User: The target is a DUF1830 domain-containing protein from Microcoleaceae.

Target sequence: MNSLVTDSCCQVFCGYANTTSAVQIIRIVNIPNWYFEKVIFPGQRLLFEANLDAELDVYTSRFGQPVLVKQIPVVYLQVEQGSDSISGTSTKVMSN

Starting minibinder: SPEYKQVSKEKLLELIRRDPEARKIFEELKKAASEGDIREAVRLMKKLKKVLRELAEEESGGRKVRVSLAVYIDGNGSEGYIVDLTLSVVQ

Structure prediction before any mutation:
């Protein structure tokens, strides 16, 4: 046994809600060797853990193609304080 | 280095099915998720993560394991629990 994996630390609990009427795909692609992709139907909410450095890419379909509509650092999606709500919103969206 | 990898969802579900404590927490989590009880769901995810980590470390001969969970809230009959397990290999 001669391999080493860095226990890179900081998983945080996050929430994302699809508050639109369109199906969305959310992905995390900026964390090495870790792939995260979930389909979020209108009105669905997802609780998940992510590395603190992760960025959530949100896609919707336009003309049959996925279109990136948001990129949200997961620090803005943390579910802290034992909150009863999940926000799907960051104030820094690409075109809204 | 490929020593850091995710374990399949099927493996995590098998670990849950084999352990009475994990099964109980998982059933409670499904209920909280279906009711939209976010505070309870997070609490149970933390509990389940701890139990799953312990189970996975035993199976890996004591190697460090990272567990990462994802749960849909208010799943409309197509509710899916997506659970990730990352095995940390120690030299």
């Amino acid at each position: 046994m001669n391999s080493l994996v860095t226990d890179s630390c900081c998983q945080v609990f996050c929430g994302y809600a699809n508050t639109t009427s369109a199906v969305q795909i959310i992905r995390i692609v900026n964390i090495p060797n870790w792939y995260f992709e979930k389909v979020i139907f209108p009105g669905q909410r997802l609780l998940f853990e992510a590395n603190l450095d992760a960025e959530l890419d949100v896609y919707t379909s336009r003309f049959g193609q996925p279109v990136l509509v948001k990129q949200i650092p997961v620090v803005y999606l943390q579910v802290e304080q034992g909150s009863d709500s999940i926000s799907g919103t960051s104030t820094k969206v690409m075109s809204n | 280095s490929p020593e850091y990898k995710q374990v399949s969802k099927e493996k995590l579900l098998e670990l849950i099915r084999r352990d009475p404590e994990a099964r109980k927490i998982f059933e409670e989590l499904k209920k909280a998720a279906s009711e939209g009880d976010i505070r309870e769901a997070v609490r149970l995810m933390k509990k389940l993560k701890k139990v799953l980590r312990e189970l996975a470390e035993e199976e890996s001969g004591g190697r460090k394991v990272r567990v990462s969970l994802a749960v849909y809230i208010d799943g409309n009959g197509s509710e899916g629990y997506i659970v990730d397990l990352t095995l940390s290999v120690v030299q």

All structures and outcomes here are model predictions, not experimental results.

The first mutant carries E40A and A70N. Binder Glu40, in helix 3, has no stable target contact, while Ala70, in strand 1, rests on target Leu46. Do these edits leave binding unchanged?

Advisor: No, predicted binding goes up, and this becomes the template. Ala40 makes no stable contact either, while Asn70 grazes target Phe36, Lys38, Leu46, Leu47 and Phe48. These light contacts don't reveal which edit helps.

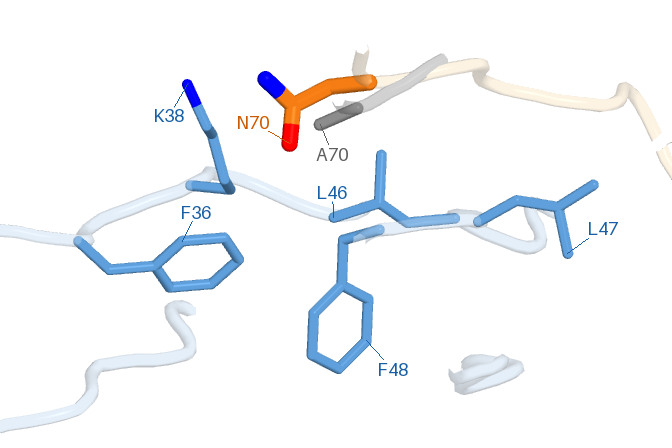
A70N beside target Phe36, Leu46 and Phe48, with the old side chain gray, the new one orange and target residues blue. Each close-up shows one of several predicted models, with close polar atoms joined by dashes; the text counts only contacts that most of the models share.

User: In helix 3, Ile38 touches target Arg45, Leu47 and Val79, and Val42 touches target Phe13, Val79 and Gln81. In strand 1, Ile73 pairs backbones with target Arg45 and lies against it and Leu47. Is I38V with V42M and I73Y a downgrade?

Advisor: Yes, a large predicted downgrade, with a shifted pose. Val38 keeps only target Leu47, Met42 only target Phe13, and Tyr73 only target Arg45. Resizing these side chains probably spoils their joint fit.

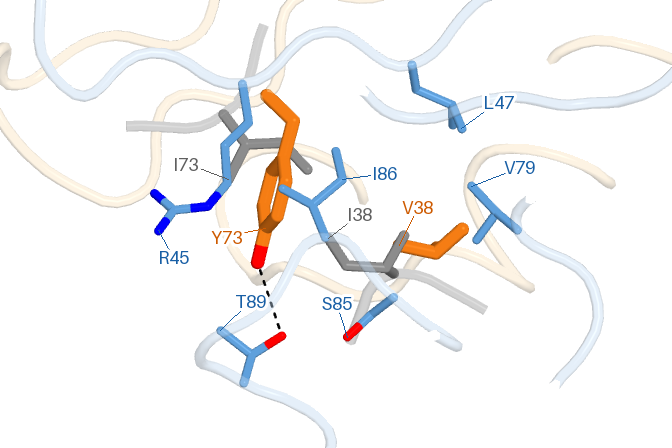
I73Y and I38V with target Arg45, Leu47 and Val79.

User: Binder Lys46, in helix 3, leans on target Phe13, and Tyr72, in strand 1, on target Ile40 and Leu46. Is binding lost with K46R and Y72L?

Advisor: No, it's predicted to be preserved, and the template stays. Arg46 still meets target Phe13, and Leu72 meets target Gln44 and Leu46, so the aromatic ring seems dispensable.

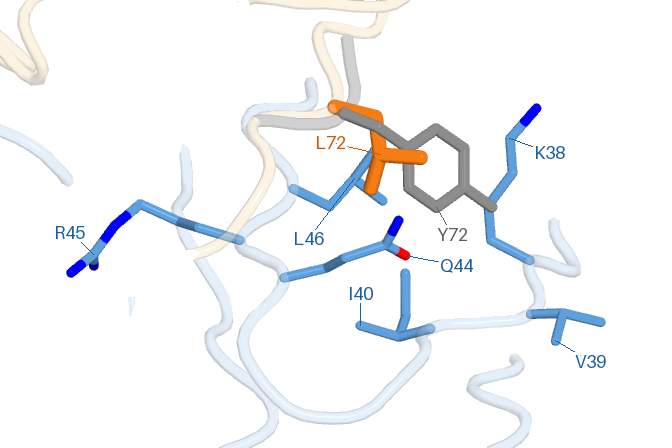
Y72L with target Ile40, Gln44 and Leu46.

User: K46Y, Y72E and I73W replace the binder residues resting on target Phe13, Leu46 and Leu47, respectively. Is binding unchanged?

Advisor: No, predicted binding falls sharply, and the binder moves. Tyr46 only brushes target Phe13, Glu72 target Lys38 and Val39, and Trp73 target Gln44. The backbone bond to target Arg45 disappears, suggesting that added charge and bulk disrupt strand pairing.

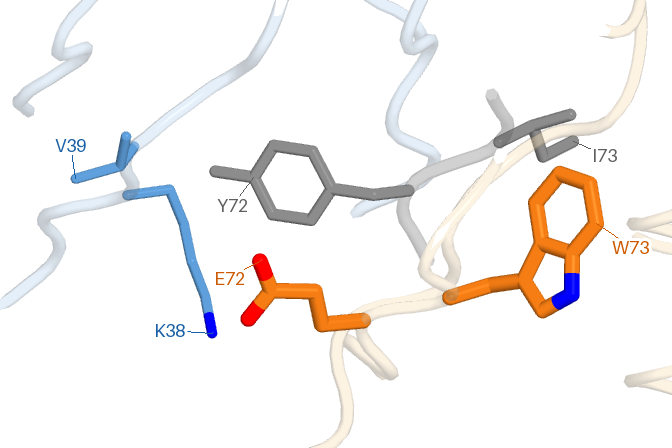
Y72E and I73W near target Lys38 and Val39, with the old binder overlaid on the new pose.

User: Along strand 1, Arg66 touches target Trp34, Asn70 skims the patch around target Phe36, and Tyr72 covers target Ile40 and Leu46. Should R66W with N70W and Y72I count as a downgrade?

Advisor: Yes, a predicted downgrade. Trp66 meets target Gln11 and Trp34, Trp70 target Phe36, Lys38, Leu46 and Phe48, and Ile72 target Ile40 and Gln44. However, binder Ile73 stops packing against target Arg45, so the new bulk may compromise the fit further along.

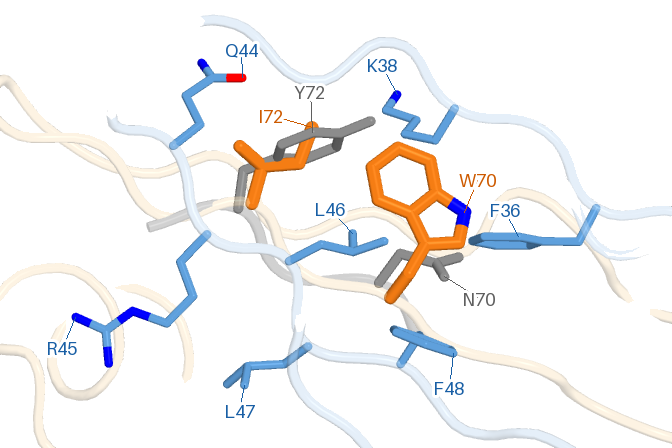
Y72I and N70W with target Phe36, Gln44, Leu46 and Phe48.

User: Is binding lost with Y72E and D84W? Tyr72 sits on target Ile40 and Leu46, and binder Asp84, in strand 2, just reaches target Lys38.

Advisor: Yes, predicted binding declines steeply, and the pose changes. Glu72 forms a salt bridge with target Lys38, while Trp84 finds no lasting partner. The charge pair probably cannot replace the lost hydrophobic contact, though either edit could contribute.

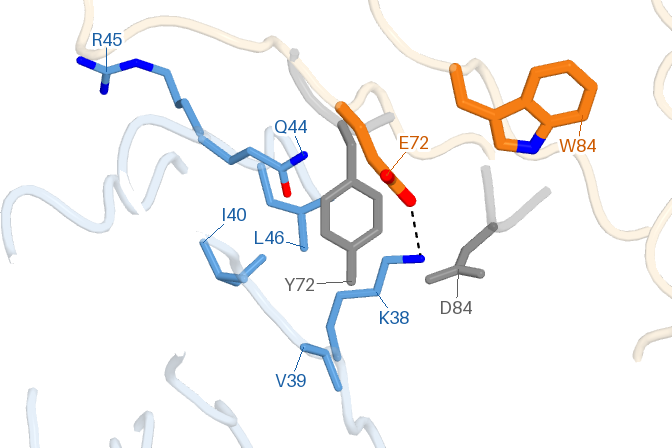
Y72E and D84W with target Lys38, Ile40 and Leu46.

User: Binder Val42 contacts target Phe13, Val79 and Gln81, and Ile73 contacts target Arg45 and Leu47. Do V42A and I73E leave binding unchanged?

Advisor: No, predicted binding drops heavily, and the binder cannot be placed reliably. Shrinking one hydrophobic side chain and charging another plausibly weakens the interface's core.

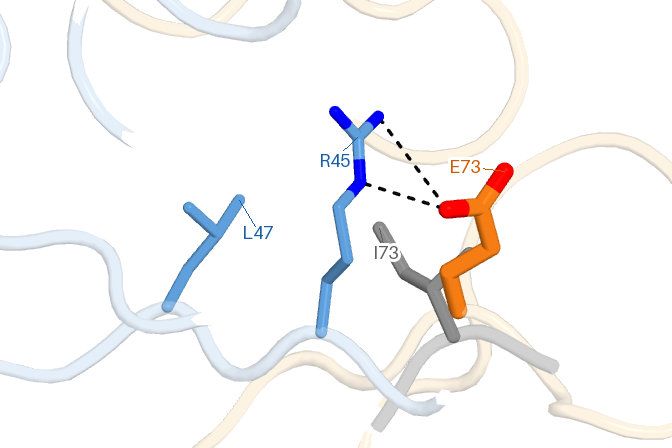
I73E with target Arg45 and Leu47.

User: Binder Val42 and Lys46 share target Phe13, while Asn70 lightly touches the patch around target Phe36. Is V42M with K46L and N70M a downgrade?

Advisor: Yes, a large one in the predictions. Met42 leaves target Phe13 and lies against Val79, Glu80 and Gln81. Binder Leu46 keeps target Phe13, and Met70 meets target Phe36 and Lys38. Binder Ile38 and Ile73 both lose packing, perhaps because the longer methionines fit poorly.

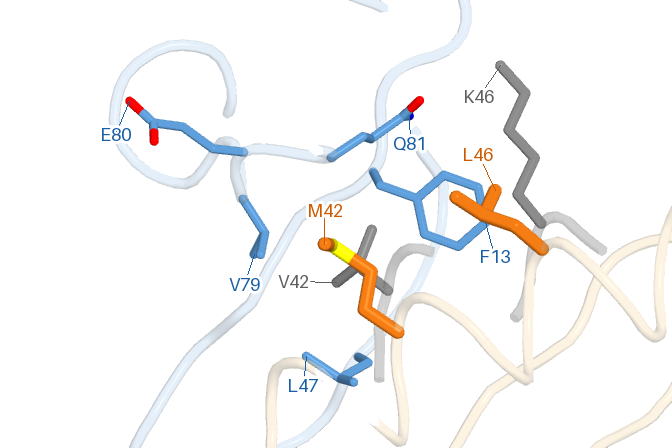
V42M and K46L with target Phe13, Val79, Glu80 and Gln81.

User: Binder Ile38 touches target Arg45, Leu47 and Val79, Tyr72 touches target Ile40 and Leu46, and Val90, in strand 2, has no stable contact. Is binding lost with I38D, Y72L and V90A?

Advisor: No, a gain is predicted, and this mutant becomes the template. Asp38 stays against target Arg45 and Leu47 and adds a salt bridge to that arginine. Leu72 meets target Gln44 and Leu46, and Ala90 remains unengaged. Binder Tyr4 now reaches target Trp34, and Asn70 settles onto target Leu46 and Phe48. The salt bridge is a plausible cause, but no mutant isolates it.

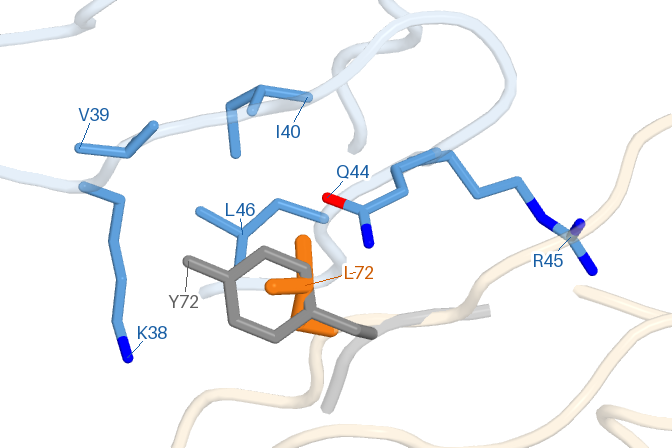
Y72L beside target Gln44, Arg45 and Leu46.

User: The binder's helical Glu28 and Val51 lack stable target contacts, while Ser68, in strand 1, touches target Trp34. Is E28R with V51A and S68A a downgrade?

Advisor: No, essentially a lateral move in the predictions, so the template stays. Arg28 and Ala51 remain unengaged, and Ala68 touches target Trp34 and Glu49. The serine hydroxyl appears unnecessary.

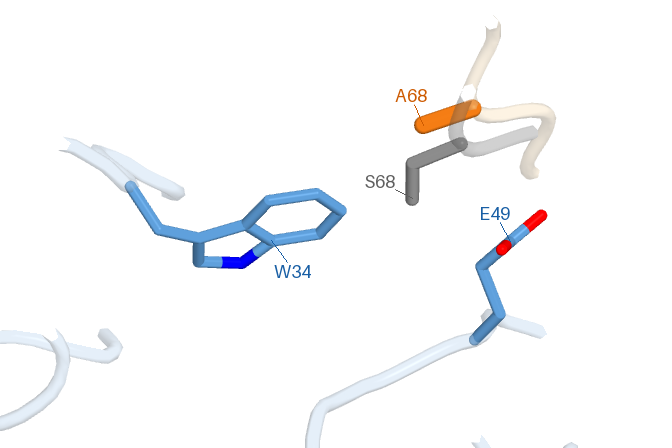
S68A with target Trp34 and Glu49.

User: Binder Arg66 now grazes target Val5 and Ser8. The backbone of loop residue Gly75 hydrogen-bonds to target Gly43 and Arg45, and Thr86, in strand 2, bonds to target Lys38. Do R66A, G75E and T86K leave binding unchanged?

Advisor: No, predicted binding goes down. Glu75 keeps target Gly43 but loses the Arg45 bond, and neither Ala66 nor Lys86 holds a contact. The missing hydrogen bonds may matter, as may placing a positive charge near target Lys38.

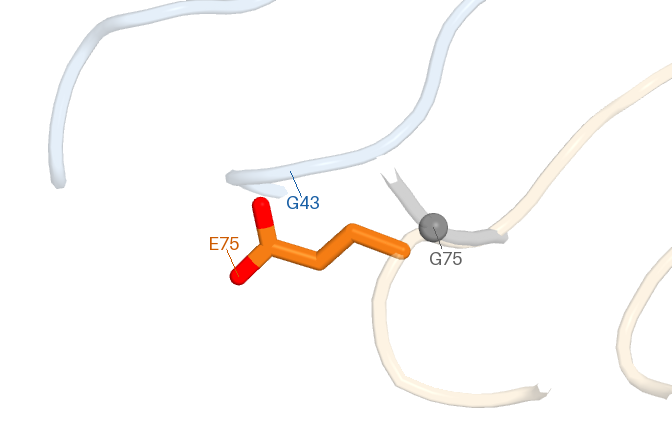
G75E with target Gly43.

User: Binder Ser68 touches target Trp34, and its neighbor Leu69 skims target Leu47, Phe48 and Glu49. Is binding lost with S68A and L69I?

Advisor: No, it's preserved in the model, and the template stays. Ala68 has no lasting contact, and Ile69 brushes target Leu47 and Phe48. New hydrogen bonds from binder Gly36 and Asn76 to target Arg45 may offset packing lost at binder Tyr4 and Asn70.

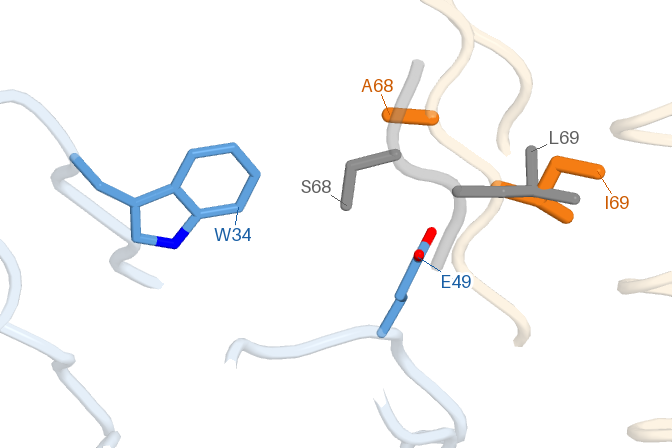
L69I and S68A with target Trp34 and Glu49.

User: Binder Tyr4, in a loop, rests on target Trp34, and Ile73 on target Arg45 and Leu47. Do Y4E and I73Q leave binding unchanged?

Advisor: No, predicted binding falls greatly. Glu4 loses contact, and Gln73 keeps only its backbone bond to target Arg45. Strand pairing seems insufficient without the hydrophobic packing these edits remove.

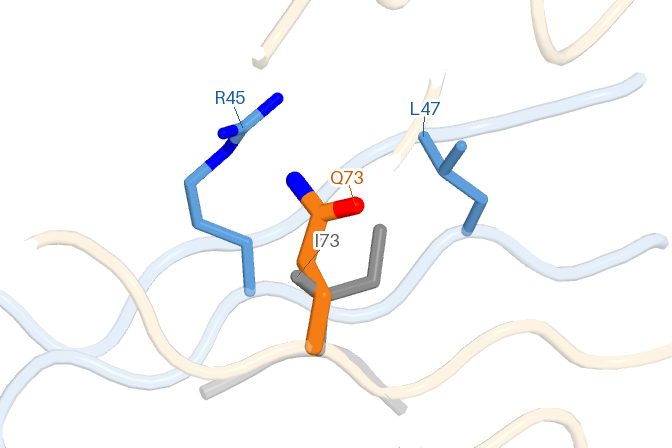
I73Q with target Arg45 and Leu47.

User: In helix 3, Arg39 touches target Glu80 and Ala41 grazes target Leu47, which binder Ile73 also covers. Is R39H with A41Q and I73V a downgrade?

Advisor: Yes, a severe predicted downgrade. His39 meets target Val79 and Glu80 and hydrogen-bonds to Ser83. Gln41 presses on target Leu47, while Val73 loses that leucine and keeps target Arg45. Exchanging a hydrophobic neighbor of the leucine for a polar one may be costly.

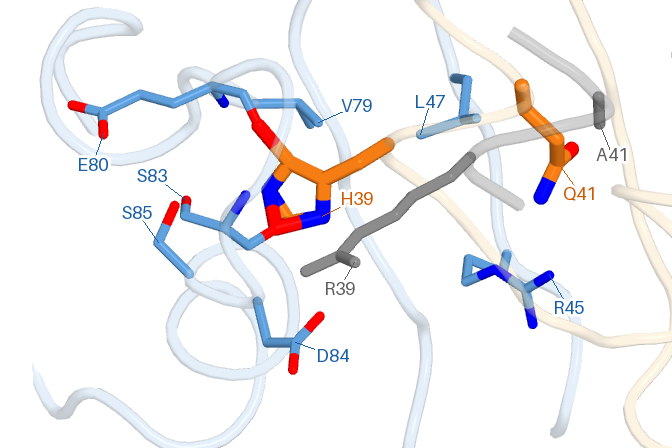
R39H and A41Q with target Leu47, Val79, Glu80 and Ser83.

User: Binder Asp38 bridges to target Arg45 and touches Leu47, while Arg66 skims target Val5 and Ser8. Is binding lost with D38E and R66K?

Advisor: Yes, predicted binding declines sharply, although both charges are conserved. Glu38 keeps those contacts and adds target Val79, while Lys66 holds none. Binder Tyr4 and Asn70 lose their packing. The longer acid may nudge the binder, but the local contacts don't explain so large a drop.

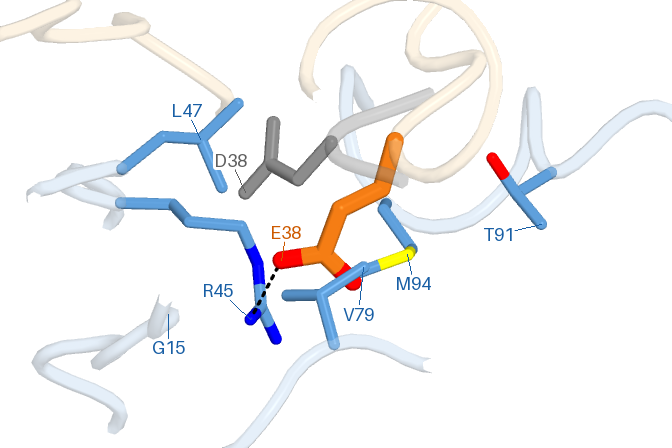
D38E near target Arg45, Leu47 and Val79, with the old binder overlaid on the new pose.

User: Binder Lys46 lies on target Phe13, and Arg66 just reaches target Val5 and Ser8. Do K46R and R66A leave binding unchanged?

Advisor: Yes, predicted binding is about the same, and the template stays. Arg46 keeps target Phe13 and hydrogen-bonds to Gln81, while Ala66 is unengaged. Either long basic side chain seems able to cover the ring.

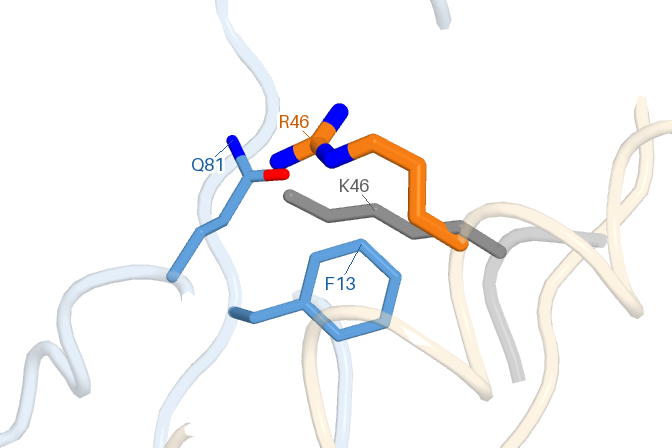
K46R with target Phe13 and Gln81.

User: Is R39L with R66Y a downgrade? Binder Arg39 leans on target Glu80, and Arg66 brushes target Val5 and Ser8.

Advisor: No, the prediction is a lateral move, leaving the template in place. Leu39 touches target Val79, Glu80 and Gln81, and Tyr66 has no stable partner. Neither arginine appears essential.

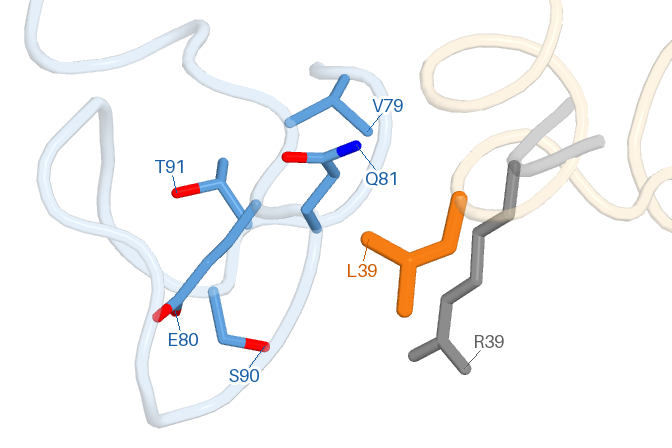
R39L with target Val79, Glu80 and Gln81.

User: In helix 3, Val42 touches target Phe13 and Val79, and Met45 touches target Phe13 and Leu47. Is binding lost with V42F and M45F?

Advisor: Yes, predicted binding declines greatly, and the binder shifts. Phe42 keeps the same partners, but Phe45 trades target Leu47 for Glu49, and binder Asp38 loses its packing. Two rings probably overfill this space.

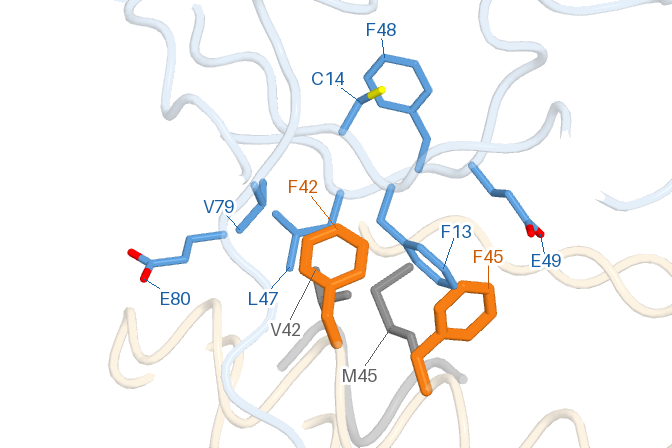
V42F and M45F with target Phe13, Leu47, Glu49 and Val79.

User: Binder Arg66 grazes target Val5 and Ser8, and Leu72 rests on target Gln44 and Leu46. Do R66L and L72F leave binding unchanged?

Advisor: No, predicted binding goes down. Leu66 is unengaged, and Phe72 adds target Lys38 and Ile40, but binder Tyr4, Asp38 and Lys49 lose packing. The local gain may cost fit elsewhere.

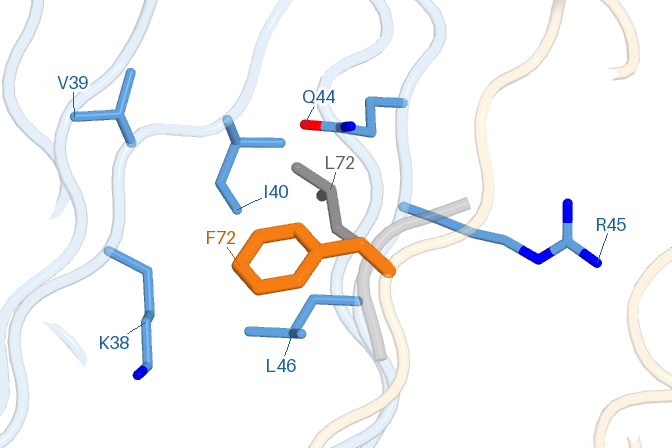
L72F with target Lys38, Ile40, Gln44 and Leu46.

User: Which design is best overall?

Advisor: The template carrying I38D, E40A, A70N, Y72L and V90A, which is predicted to bind far better than the start.

Its sequence: SPEYKQVSKEKLLELIRRDPEARKIFEELKKAASEGDDRAAVRLMKKLKKVLRELAEEESGGRKVRVSLNVLIDGNGSEGYIVDLTLSVAQ

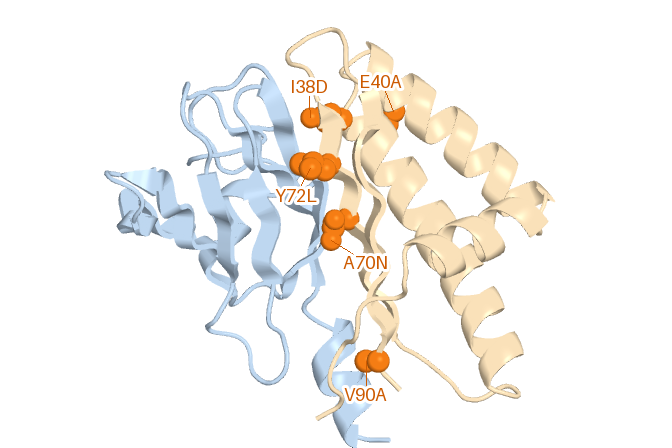
The final complex, with the target pale blue, the binder pale orange and side chains that differ from the start as orange spheres.

User: What does this target want from a binder?

Advisor: The predictions favor backbone pairing, with binder Val71, Ile73 and Gly75 bonded to target Leu47, Arg45 and Gly43. Isoleucine suits position 73, where every replacement belongs to a much poorer mutant, though always alongside other edits. Leucine or tyrosine at 72 covers target Leu46, and asparagine fits at 70.

On helix 3, they favor compact Val42 and flexible Met45 against target Phe13, lysine or arginine at 46, and a short acid, Asp38, facing target Arg45. Binder Thr86 supplies a hydrogen bond to target Lys38, while positions 39, 66 and 68 tolerate some variation.

The combined edits argue against extra bulk at binder positions 42, 45 and 70, and against glutamate at 38, 72, 73 or 75. The predictions favor keeping helix and strand seated together over adding contacts at any one position.